# Fitting a nanobody to a DUF427 protein

How does a binder grip a surface where oily rings lie beside charged groups? This site on a DUF427 domain-containing protein mixes tryptophans and tyrosines, which tend to favor burial, with glutamates, which are costly to strip of water unless a polar partner replaces it.

Target sequence: MKAIWNNTIIADSNDIVEVEGNAYFPASAVKQEYLVESPTTSTCPWKGTARYYSLQVEGAENKDAAWYYPEPSQEAASIRGRVAFWKGVEIKE

Starting nanobody: QLQLVESGGGLVQAGGSMRLSCAASRNIYFYPMGWHRQAPGKQRELVAKILFSSTDYADSVKGRFTISRDNTKNTVYLQMNSLKVEDTAVYYCAAETYPQRTYYWGQGTQVTVSS

Modelled complex:
């Protein structure tokens, strides 16, 4: 499974956890050169607090296009530190 | 896409009981699930929600309504007891995702409580 944005593979793995219809990639499968730390957070009522990355590819930016849970709830332990994508990031087999 | 289909609505006398069902097209275990209702001329309001073993209710229905689910049938239920005329509304099943706050809605089922 691949995460693609701006004609660029951002992440590639077959080790996916699916929660709420979102594909969660291992952190090691994400190409770090495209990630920019973001101060944005959000709180899920059951997973915990999400932190965000922006994507930067060839001078284009997709703000807060990726999220992860560094300290998820027990119910969400399977996605600890895994990265999911939205905001126009395509998920393909 | 997650599809939700409500059933079980109809006409019931005040003081009566009714159970609504919401059949989901996919596994709903990780979805925060809820029932909402919309009375004529009013805004849609949350009635009950369930996630894992945690439930929460609108004050107007506490002690009368019970939300539950059967994950083996991908189905959420709303048991409504001691029904009142003011419970008359279209009842909608909903699923929420985070962080997107994407809502999947059913088509609704009418509940009419007669005096």
């Amino acid at each position: 499974m691949k995460a693609i944005w701006n004609n660029t593979i951002i992440a590639d793995s077959n080790d996916i956890v699916e929660v709420e219809g979102n594909a969660y990639f291992p952190a090691s499968a994400v190409k770090q050169e495209y990630l920019v730390e973001s101060p944005t957070t959000s709180t899920c009522p059951w997973k915990g607090t999400a932190r965000y990355y922006s994507l930067q590819v060839e001078g284009a930016e997709n703000k807060d296009a990726a999220w992860y849970y560094p300290e998820p709830s027990q119910e969400a332990a399977s996605i600890r530190g895994r990265v999911a994508f939205w905001k126009g990031v395509e998920i393909k087999e | 896409q997650l599809q939700l289909v409500e059933s079980g609505g109809g006409l019931v006398q005040a003081g009566g009981s009714m159970r609504l069902s919401c059949a989901a097209s996919r596994n709903i275990y990780f979805y925060p699930m809820g029932w909402h209702r919309q009375a004529p001329g009013k805004q849609r309001e949350l009635v009950a929600k369930i996630l894992f073993s945690s439930t929460d209710y609108a004050d107007s229905v506490k002690g009368r309504f019970t939300i539950s689910r059967d994950n083996t049938k991908n189905t959420v239920y709303l048991q409504m007891n001691s029904l009142k005329v003011e419970d008359t509304a279209v009842y909608y099943c909903a699923a929420e995702t985070y962080p997107q706050r994407t809502y999947y809605w059913g088509q609704g089922t009418q509940v009419t409580v007669s005096s």

Nothing here is measured: all structures and binding outcomes are computed. Residues are numbered sequentially along each chain, not by an antibody scheme, and CDR1, CDR2 and CDR3 are the nanobody's binding loops. Each trial applies one or more swaps to the current lead, the best design so far.

## Y98F

Q: The binder's Tyr98, in CDR3, rests against target Cys44 and Pro45. Could you tell me whether Y98F improves affinity?

A: No, predicted affinity is steady, and the starting design remains the current lead. Phenylalanine covers the same target residues, so the tyrosine hydroxyl appears to add little.

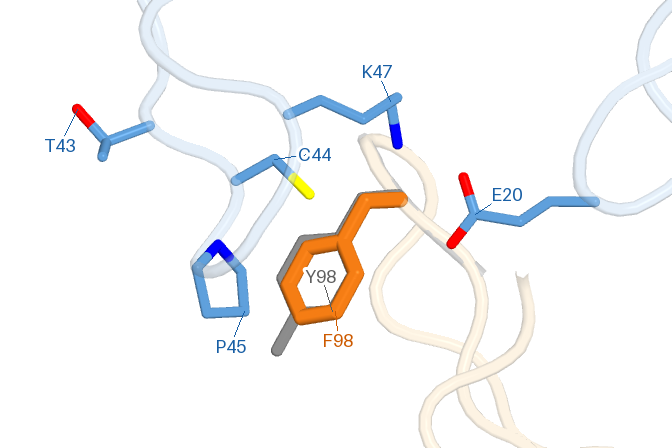
Y98F, with the old side chain in gray, the new one in orange and target residues, including Cys44 and Pro45, in blue. In every panel, a dashed line is a polar contact in that particular model; some don't hold up in repeat predictions, and the text doesn't count them.

## F30L + F52Y + T97S + P99L

Q: Binder Phe30 touches target Val19 and Trp46, and binder Phe52 meets target Trp46 and Glu75. In CDR3, Thr97 grazes target Glu20, while Pro99 sits against target Tyr52, Trp67 and Trp86. Should this variant bind worse than the current lead?

A: Yes, it is predicted to bind far worse. No reliable bound structure emerges, and the loss cannot be assigned to any one swap.

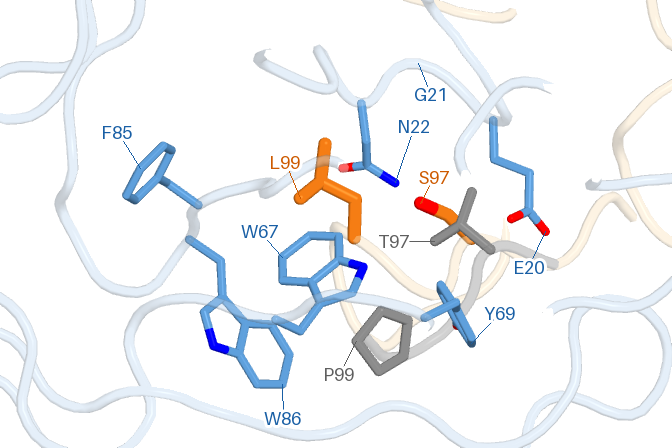
P99L and T97S laid onto the earlier design's pose, near target Glu20, Trp67 and Trp86.

## Y98N

Q: Were the binder to carry Y98N, giving up the ring that covers target Cys44 and Pro45, how would it fare?

A: Worse than the current lead, by prediction. Its placement is uncertain, but since phenylalanine is tolerated here, small, polar asparagine probably lacks the surface needed for this nonpolar patch.

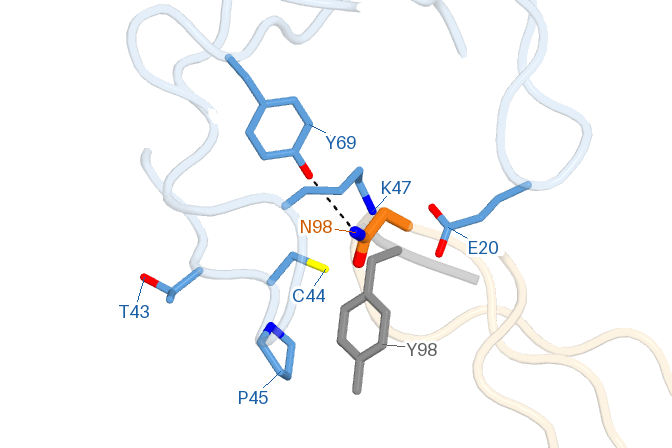
Y98N beside target Cys44, Pro45 and Lys47.

## T97H

Q: Binder Thr97 only brushes target Glu20. What's the likely effect of T97H?

A: A predicted loss in binding. The new contacts cannot be read with confidence, though a histidine ring may be too bulky for this part of CDR3.

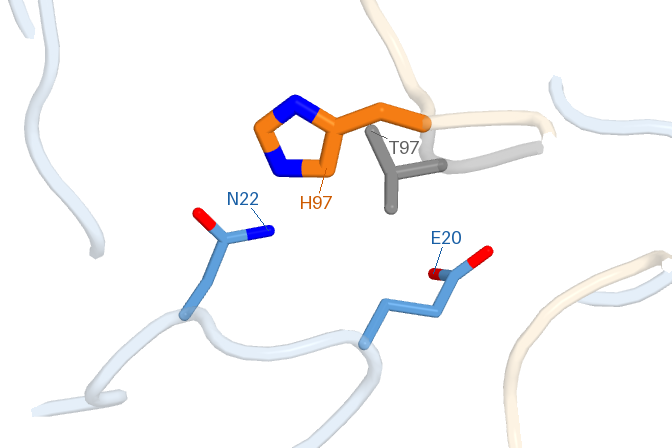
T97H with target Glu20 and Asn22.

## L51I + E96L + Y98R + R101Y

Q: In CDR2, Leu51 leans on target Trp46. In CDR3, Glu96 grazes target Glu20, Tyr98 covers target Cys44 and Pro45, and Arg101 has no lasting contact. True or false: this variant would outperform the current lead.

A: False, it is expected to underperform, and its position on the target is unresolved. Losing the ring at binder position 98 is a plausible cause, given Y98N, but the other swaps may contribute.

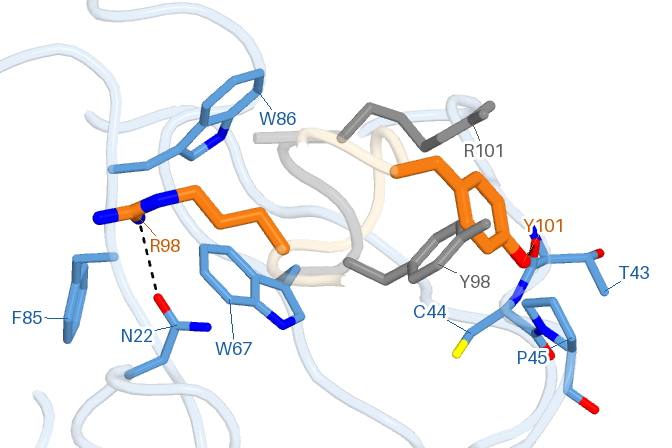
Y98R and R101Y with target Cys44, Pro45, Trp67 and Trp86.

## P32L

Q: Binder Pro32, in CDR1, lightly touches target Glu20 and Trp46. Does P32L improve affinity?

A: Yes, predicted affinity improves, and this variant becomes the current lead. Binder Leu32 merely brushes target Pro45, but the backbone of binder Tyr98 gains a hydrogen bond to target Glu20. The benefit may be indirect: replacing a rigid proline could let neighboring loops settle differently.

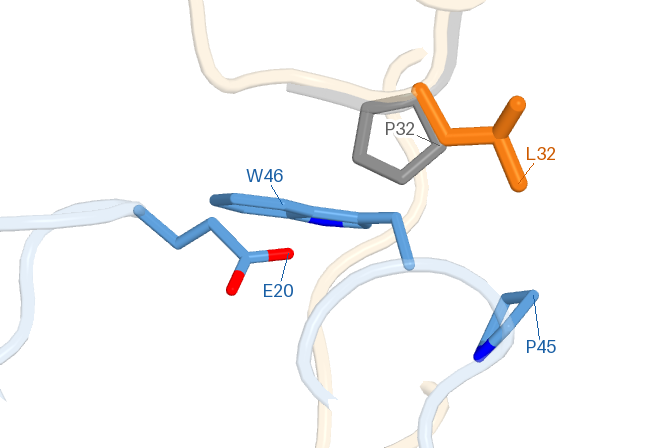
P32L near target Glu20, Pro45 and Trp46.

## L32F + L51Q + F52D + Y98S

Q: Binder Leu32 skims target Pro45. Binder Leu51 and Phe52 meet target Trp46, the latter also reaching target Glu75. Binder Tyr98 covers target Cys44 and Pro45, with backbone hydrogen bonds to target Glu20 and Lys47. Should these swaps weaken binding?

A: Yes, computed binding is far worse, with no dependable pose. Putting polar groups in place of several hydrophobic ones probably undermines the packing, although no swap is isolated here.

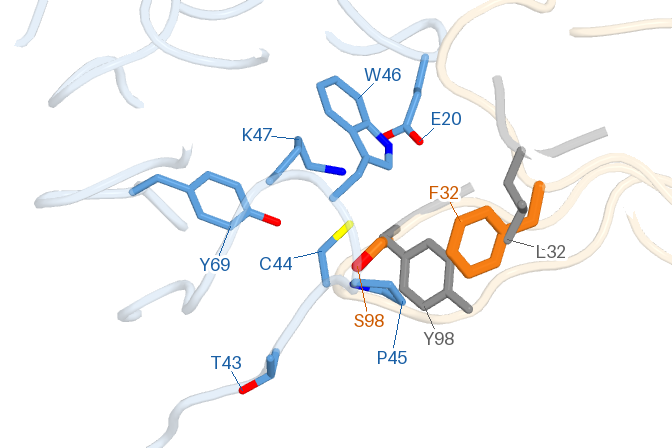
Y98S and L32F around target Cys44, Pro45 and Trp46.

## S54R

Q: Ser54, in the binder's CDR2, makes no consistent contact with the target. How would the binder fare with S54R?

A: It is predicted to bind better, so the swap joins the current lead. The long, positive arginine reaches target Glu75 and forms a salt bridge. That pairing seems to outweigh the loss of another, between binder Arg26 and target Glu18.

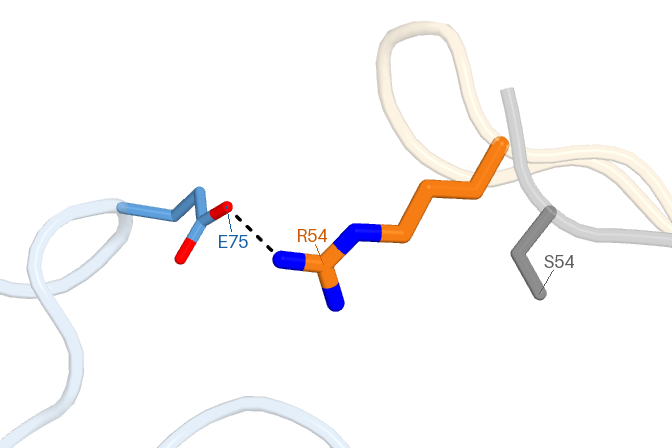
S54R and target Glu75.

## F30A

Q: Binder Phe30, in CDR1, lies against target Val19 and Trp46. What is F30A likely to do?

A: Modelled binding weakens. Alanine only grazes target Val19 and Glu20 and no longer reaches the tryptophan, suggesting that a methyl group is too small to cover this hydrophobic patch.

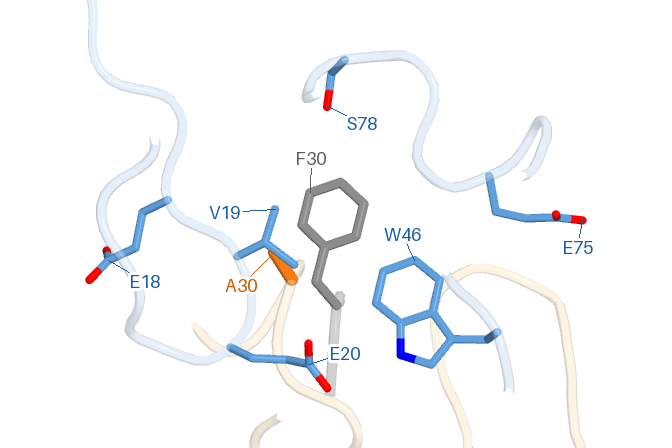
F30A facing target Val19, Glu20 and Trp46.

## R54N + Y98F + P99I + Q100K

Q: Binder Arg54 pairs with target Glu75. In CDR3, Tyr98 engages target Glu20, Cys44, Pro45 and Lys47; Pro99 meets target Trp67 and Trp86; and Gln100 hydrogen-bonds to target Asn22 and touches target Trp86. True or false: this variant would beat the current lead.

A: False, it is predicted to fall far behind, and its contacts are uncertain. Y98F alone makes little difference in the starting design, so suspicion falls on the other swaps, which remove the arginine's charge and reshape CDR3 beside the target's tryptophans.

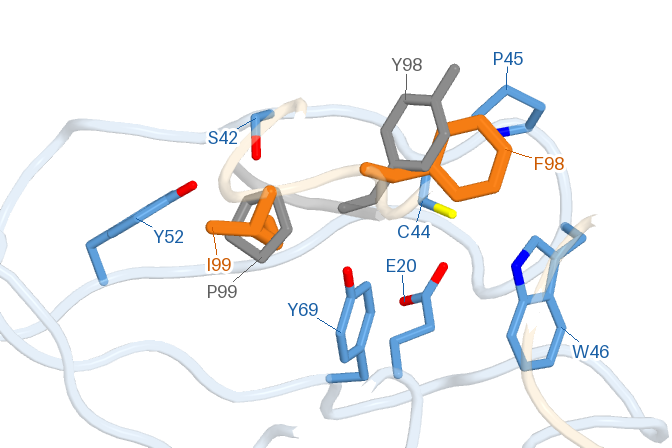
Y98F and P99I near target Cys44, Pro45 and Tyr52.

## F52D

Q: Binder Phe52 presses against target Trp46 and Glu75. True or false: with F52D, the binder no longer binds as well as the current lead.

A: True, and the predicted loss is large. There is no trustworthy pose, but aspartate would both remove a ring from beside the tryptophan and bring negative charge near the glutamate. This swap could also account for much of the loss in the earlier combination containing it.

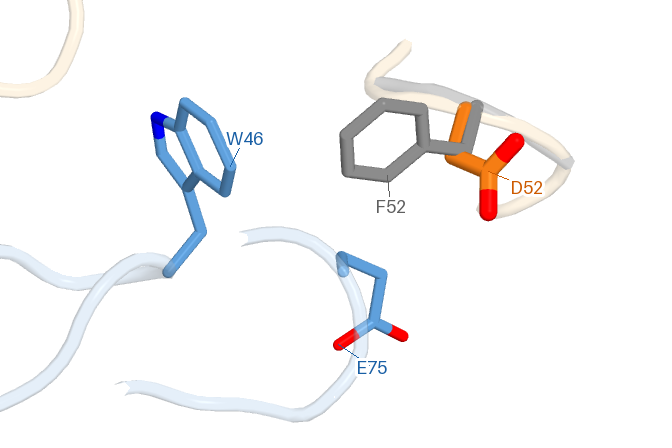
F52D laid onto the earlier design's pose, beside target Trp46 and Glu75.

## L51R

Q: Binder Leu51 offers a nonpolar surface to target Trp46. True or false: L51R leaves the binder weaker than the current lead.

A: True, it is expected to bind less well. Binder Arg51 keeps the tryptophan contact and forms a salt bridge with target Glu20, while binder Tyr31 gains packing against target Gly21. However, the bridge from binder Arg54 to target Glu75 disappears. Around target Glu20, binder Thr97 loses its packing, and binder Tyr98 gains packing and changes its backbone hydrogen bond. The new charge pair apparently fails to repay what it disturbs.

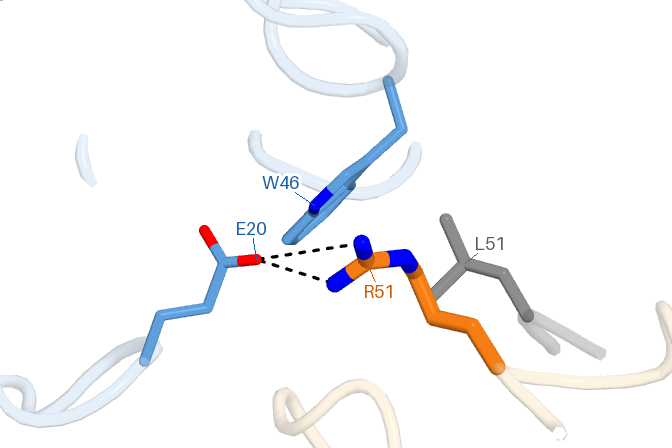
L51R with target Glu20 and Trp46.

## R26K + F52I + R54Y + P99I

Q: On the binder, Arg26 in CDR1 grazes target Glu18, Phe52 meets target Trp46 and Glu75, Arg54 pairs with that same glutamate, and Pro99 touches target Trp67 and Trp86. Do these swaps improve affinity?

A: No, predicted affinity drops sharply, and no clear binding arrangement emerges. The lost ring, salt bridge and proline rigidity could each matter, but this trial cannot separate them.

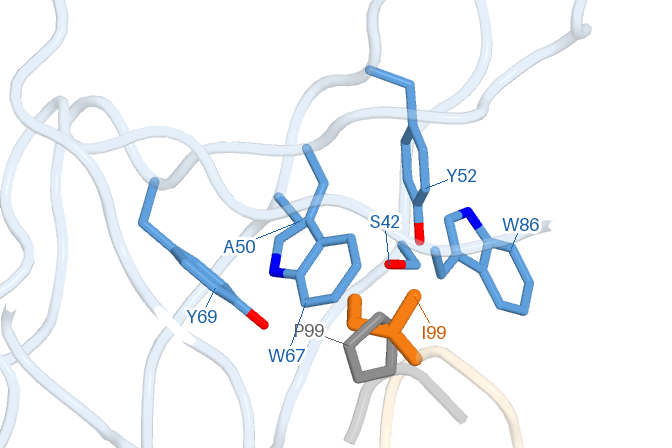
P99I among target Tyr52, Trp67 and Trp86.

## L51I + E96D + Q100T + T102I

Q: Binder Leu51 rests on target Trp46. In CDR3, Glu96 brushes target Glu20, Gln100 hydrogen-bonds to target Asn22 and touches target Trp86, and Thr102 has no stable contact. Should this variant bind worse than the current lead?

A: No, it is predicted to bind far better, and all four swaps are carried forward. Binder Thr100 gives up the hydrogen bond but lies against target Trp67 and Trp86, while binder Pro99 trades target Trp86 for target Tyr52. Binder Ile51 and Asp96 keep their predecessors' contacts, and binder Ile102 still has no steady partner. Compact threonine may fit the aromatic cluster better, though the gain can only be credited to the group.

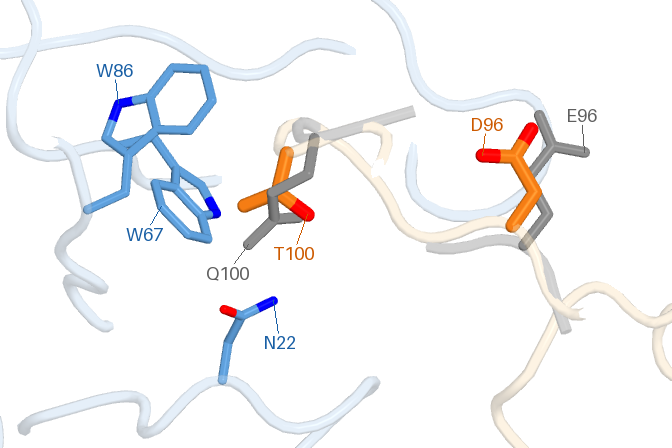
Q100T and E96D with target Asn22, Trp67 and Trp86.

## T97Y

Q: Binder Thr97 now sits against target Glu20. Were it swapped for tyrosine, how would the design fare?

A: Far worse than the current lead, by prediction, with no settled pose. Together with T97H, this suggests that there is little room for a ring at this position.

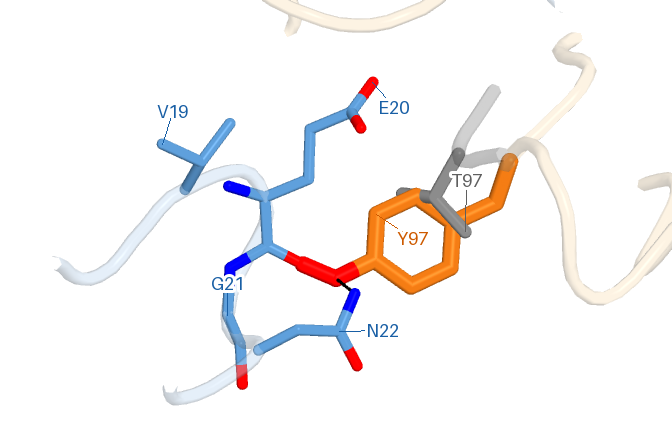
T97Y beside target Glu20, Gly21 and Asn22.

## R26K + R54V + T97R + Y98S

Q: In the current lead, Arg26 skims target Glu18, Arg54 lies against target Trp46, and Thr97 meets target Glu20. Binder Tyr98 covers target Cys44 and Pro45 while its backbone bonds to target Glu20 and Lys47. What's the likely effect of these swaps?

A: A large loss in computed binding. The geometry is uncertain, but a bulky residue at binder position 97 and a small polar one at 98 both echo unfavorable single swaps.

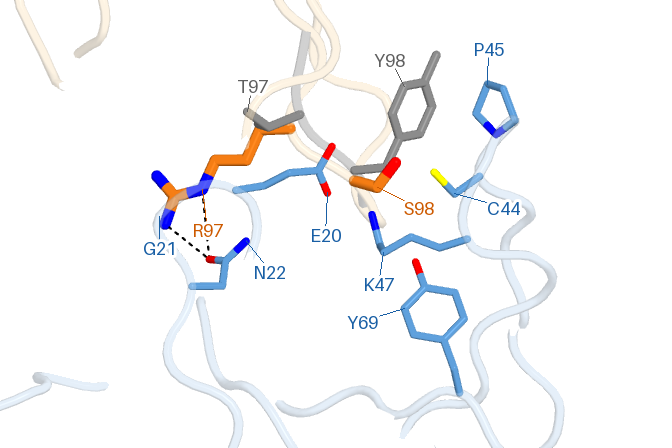
Y98S and T97R near target Glu20, Cys44 and Pro45.

## Y31K + F52M + T97R + P99Y

Q: Binder Tyr31, in CDR1, touches target Glu20 and hydrogen-bonds to the backbone of target Gly21. Elsewhere on the binder, Phe52 meets target Trp46 and Glu75, Thr97 meets target Glu20, and Pro99 meets target Tyr52 and Trp67. True or false: this variant would outperform the current lead.

A: False, it is expected to do far worse and cannot be placed reliably. Contact residues change in all three loops, so the damage may have several sources.

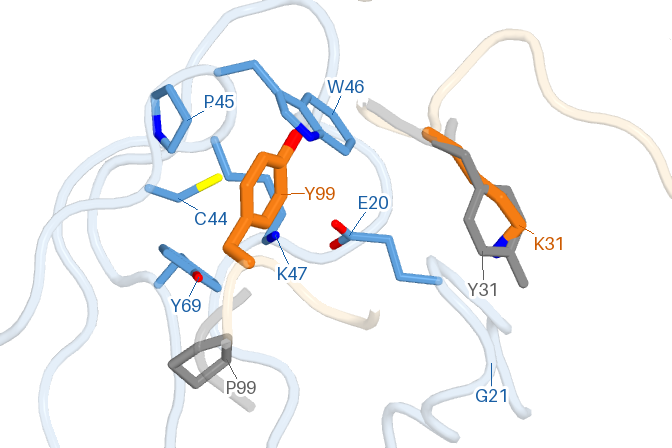
P99Y and Y31K laid onto the earlier design's pose, with target Glu20, Gly21 and Trp46.

## R54S + D96F + Y98G + I102T

Q: Binder Arg54 leans on target Trp46. In CDR3, Asp96 grazes target Glu20; Tyr98 engages target Glu20, Cys44, Pro45 and Lys47; and Ile102 has no regular contact. True or false: this variant no longer binds as well as the current lead.

A: True, predicted binding is far weaker. Binder Phe96 takes over target Cys44 and Pro45, while binder Gly98 makes only glancing contacts and lacks the former backbone hydrogen bonds. New hydrogen bonds form elsewhere, but the binder's Phe30, Thr97 and Thr100 lose their packing against target Trp46, Glu20 and Trp67, respectively. A ring supplied from another position apparently cannot offset the combined changes.

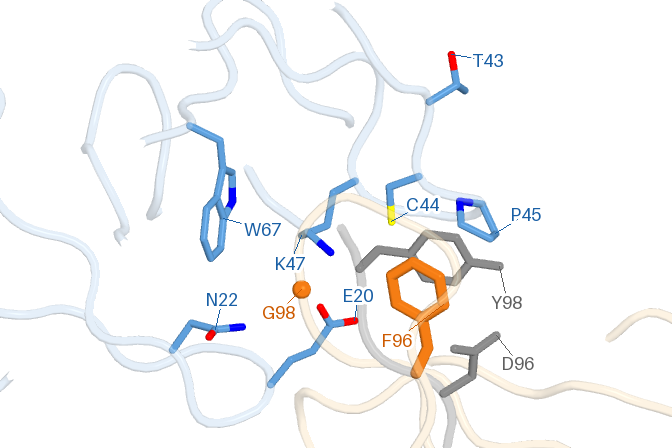
Y98G and D96F around target Glu20, Cys44, Pro45 and Lys47.

## The resulting design

The best design overall carries P32L + L51I + S54R + E96D + Q100T + T102I. It is predicted to bind far better than the starting nanobody, and its interface is modelled with confidence.

Final sequence: QLQLVESGGGLVQAGGSMRLSCAASRNIYFYLMGWHRQAPGKQRELVAKIIFSRTDYADSVKGRFTISRDNTKNTVYLQMNSLKVEDTAVYYCAADTYPTRIYYWGQGTQVTVSS

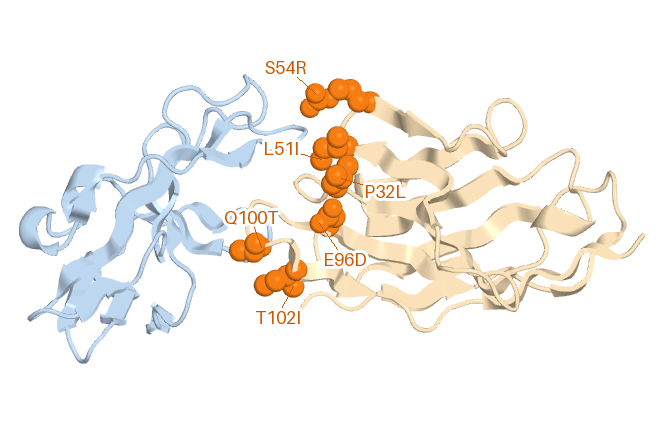
The whole final complex, with the target in pale blue, the binder in pale orange and side chains that differ from the start as orange spheres.

## What this target wants from a binder

The predictions favor hydrophobic cover for target Trp46, supplied by binder Phe30, Ile51 and Phe52. They also favor arginine at binder position 54, which pairs with target Glu75 when introduced and lies against the tryptophan in the final design. Leucine is preferred to proline at binder position 32, perhaps through loop shape.

In CDR3, they favor an aromatic ring at position 98 over target Cys44 and Pro45, with its backbone bonded to target Glu20 and Lys47. Binder Tyr31 and a compact Thr97 flank that glutamate. Binder Pro99 and Thr100 cover the target's Tyr52, Trp67 and Trp86 cluster, although support for these two compact residues comes only from combined swaps.

On the binder, the predictions argue against shrinking Phe30 to alanine, placing an acid at 52, crowding 97 with a ring, or trading the ring at 98 for a small polar group. They also disfavor arginine at 51, where a new salt bridge comes at the expense of existing contacts.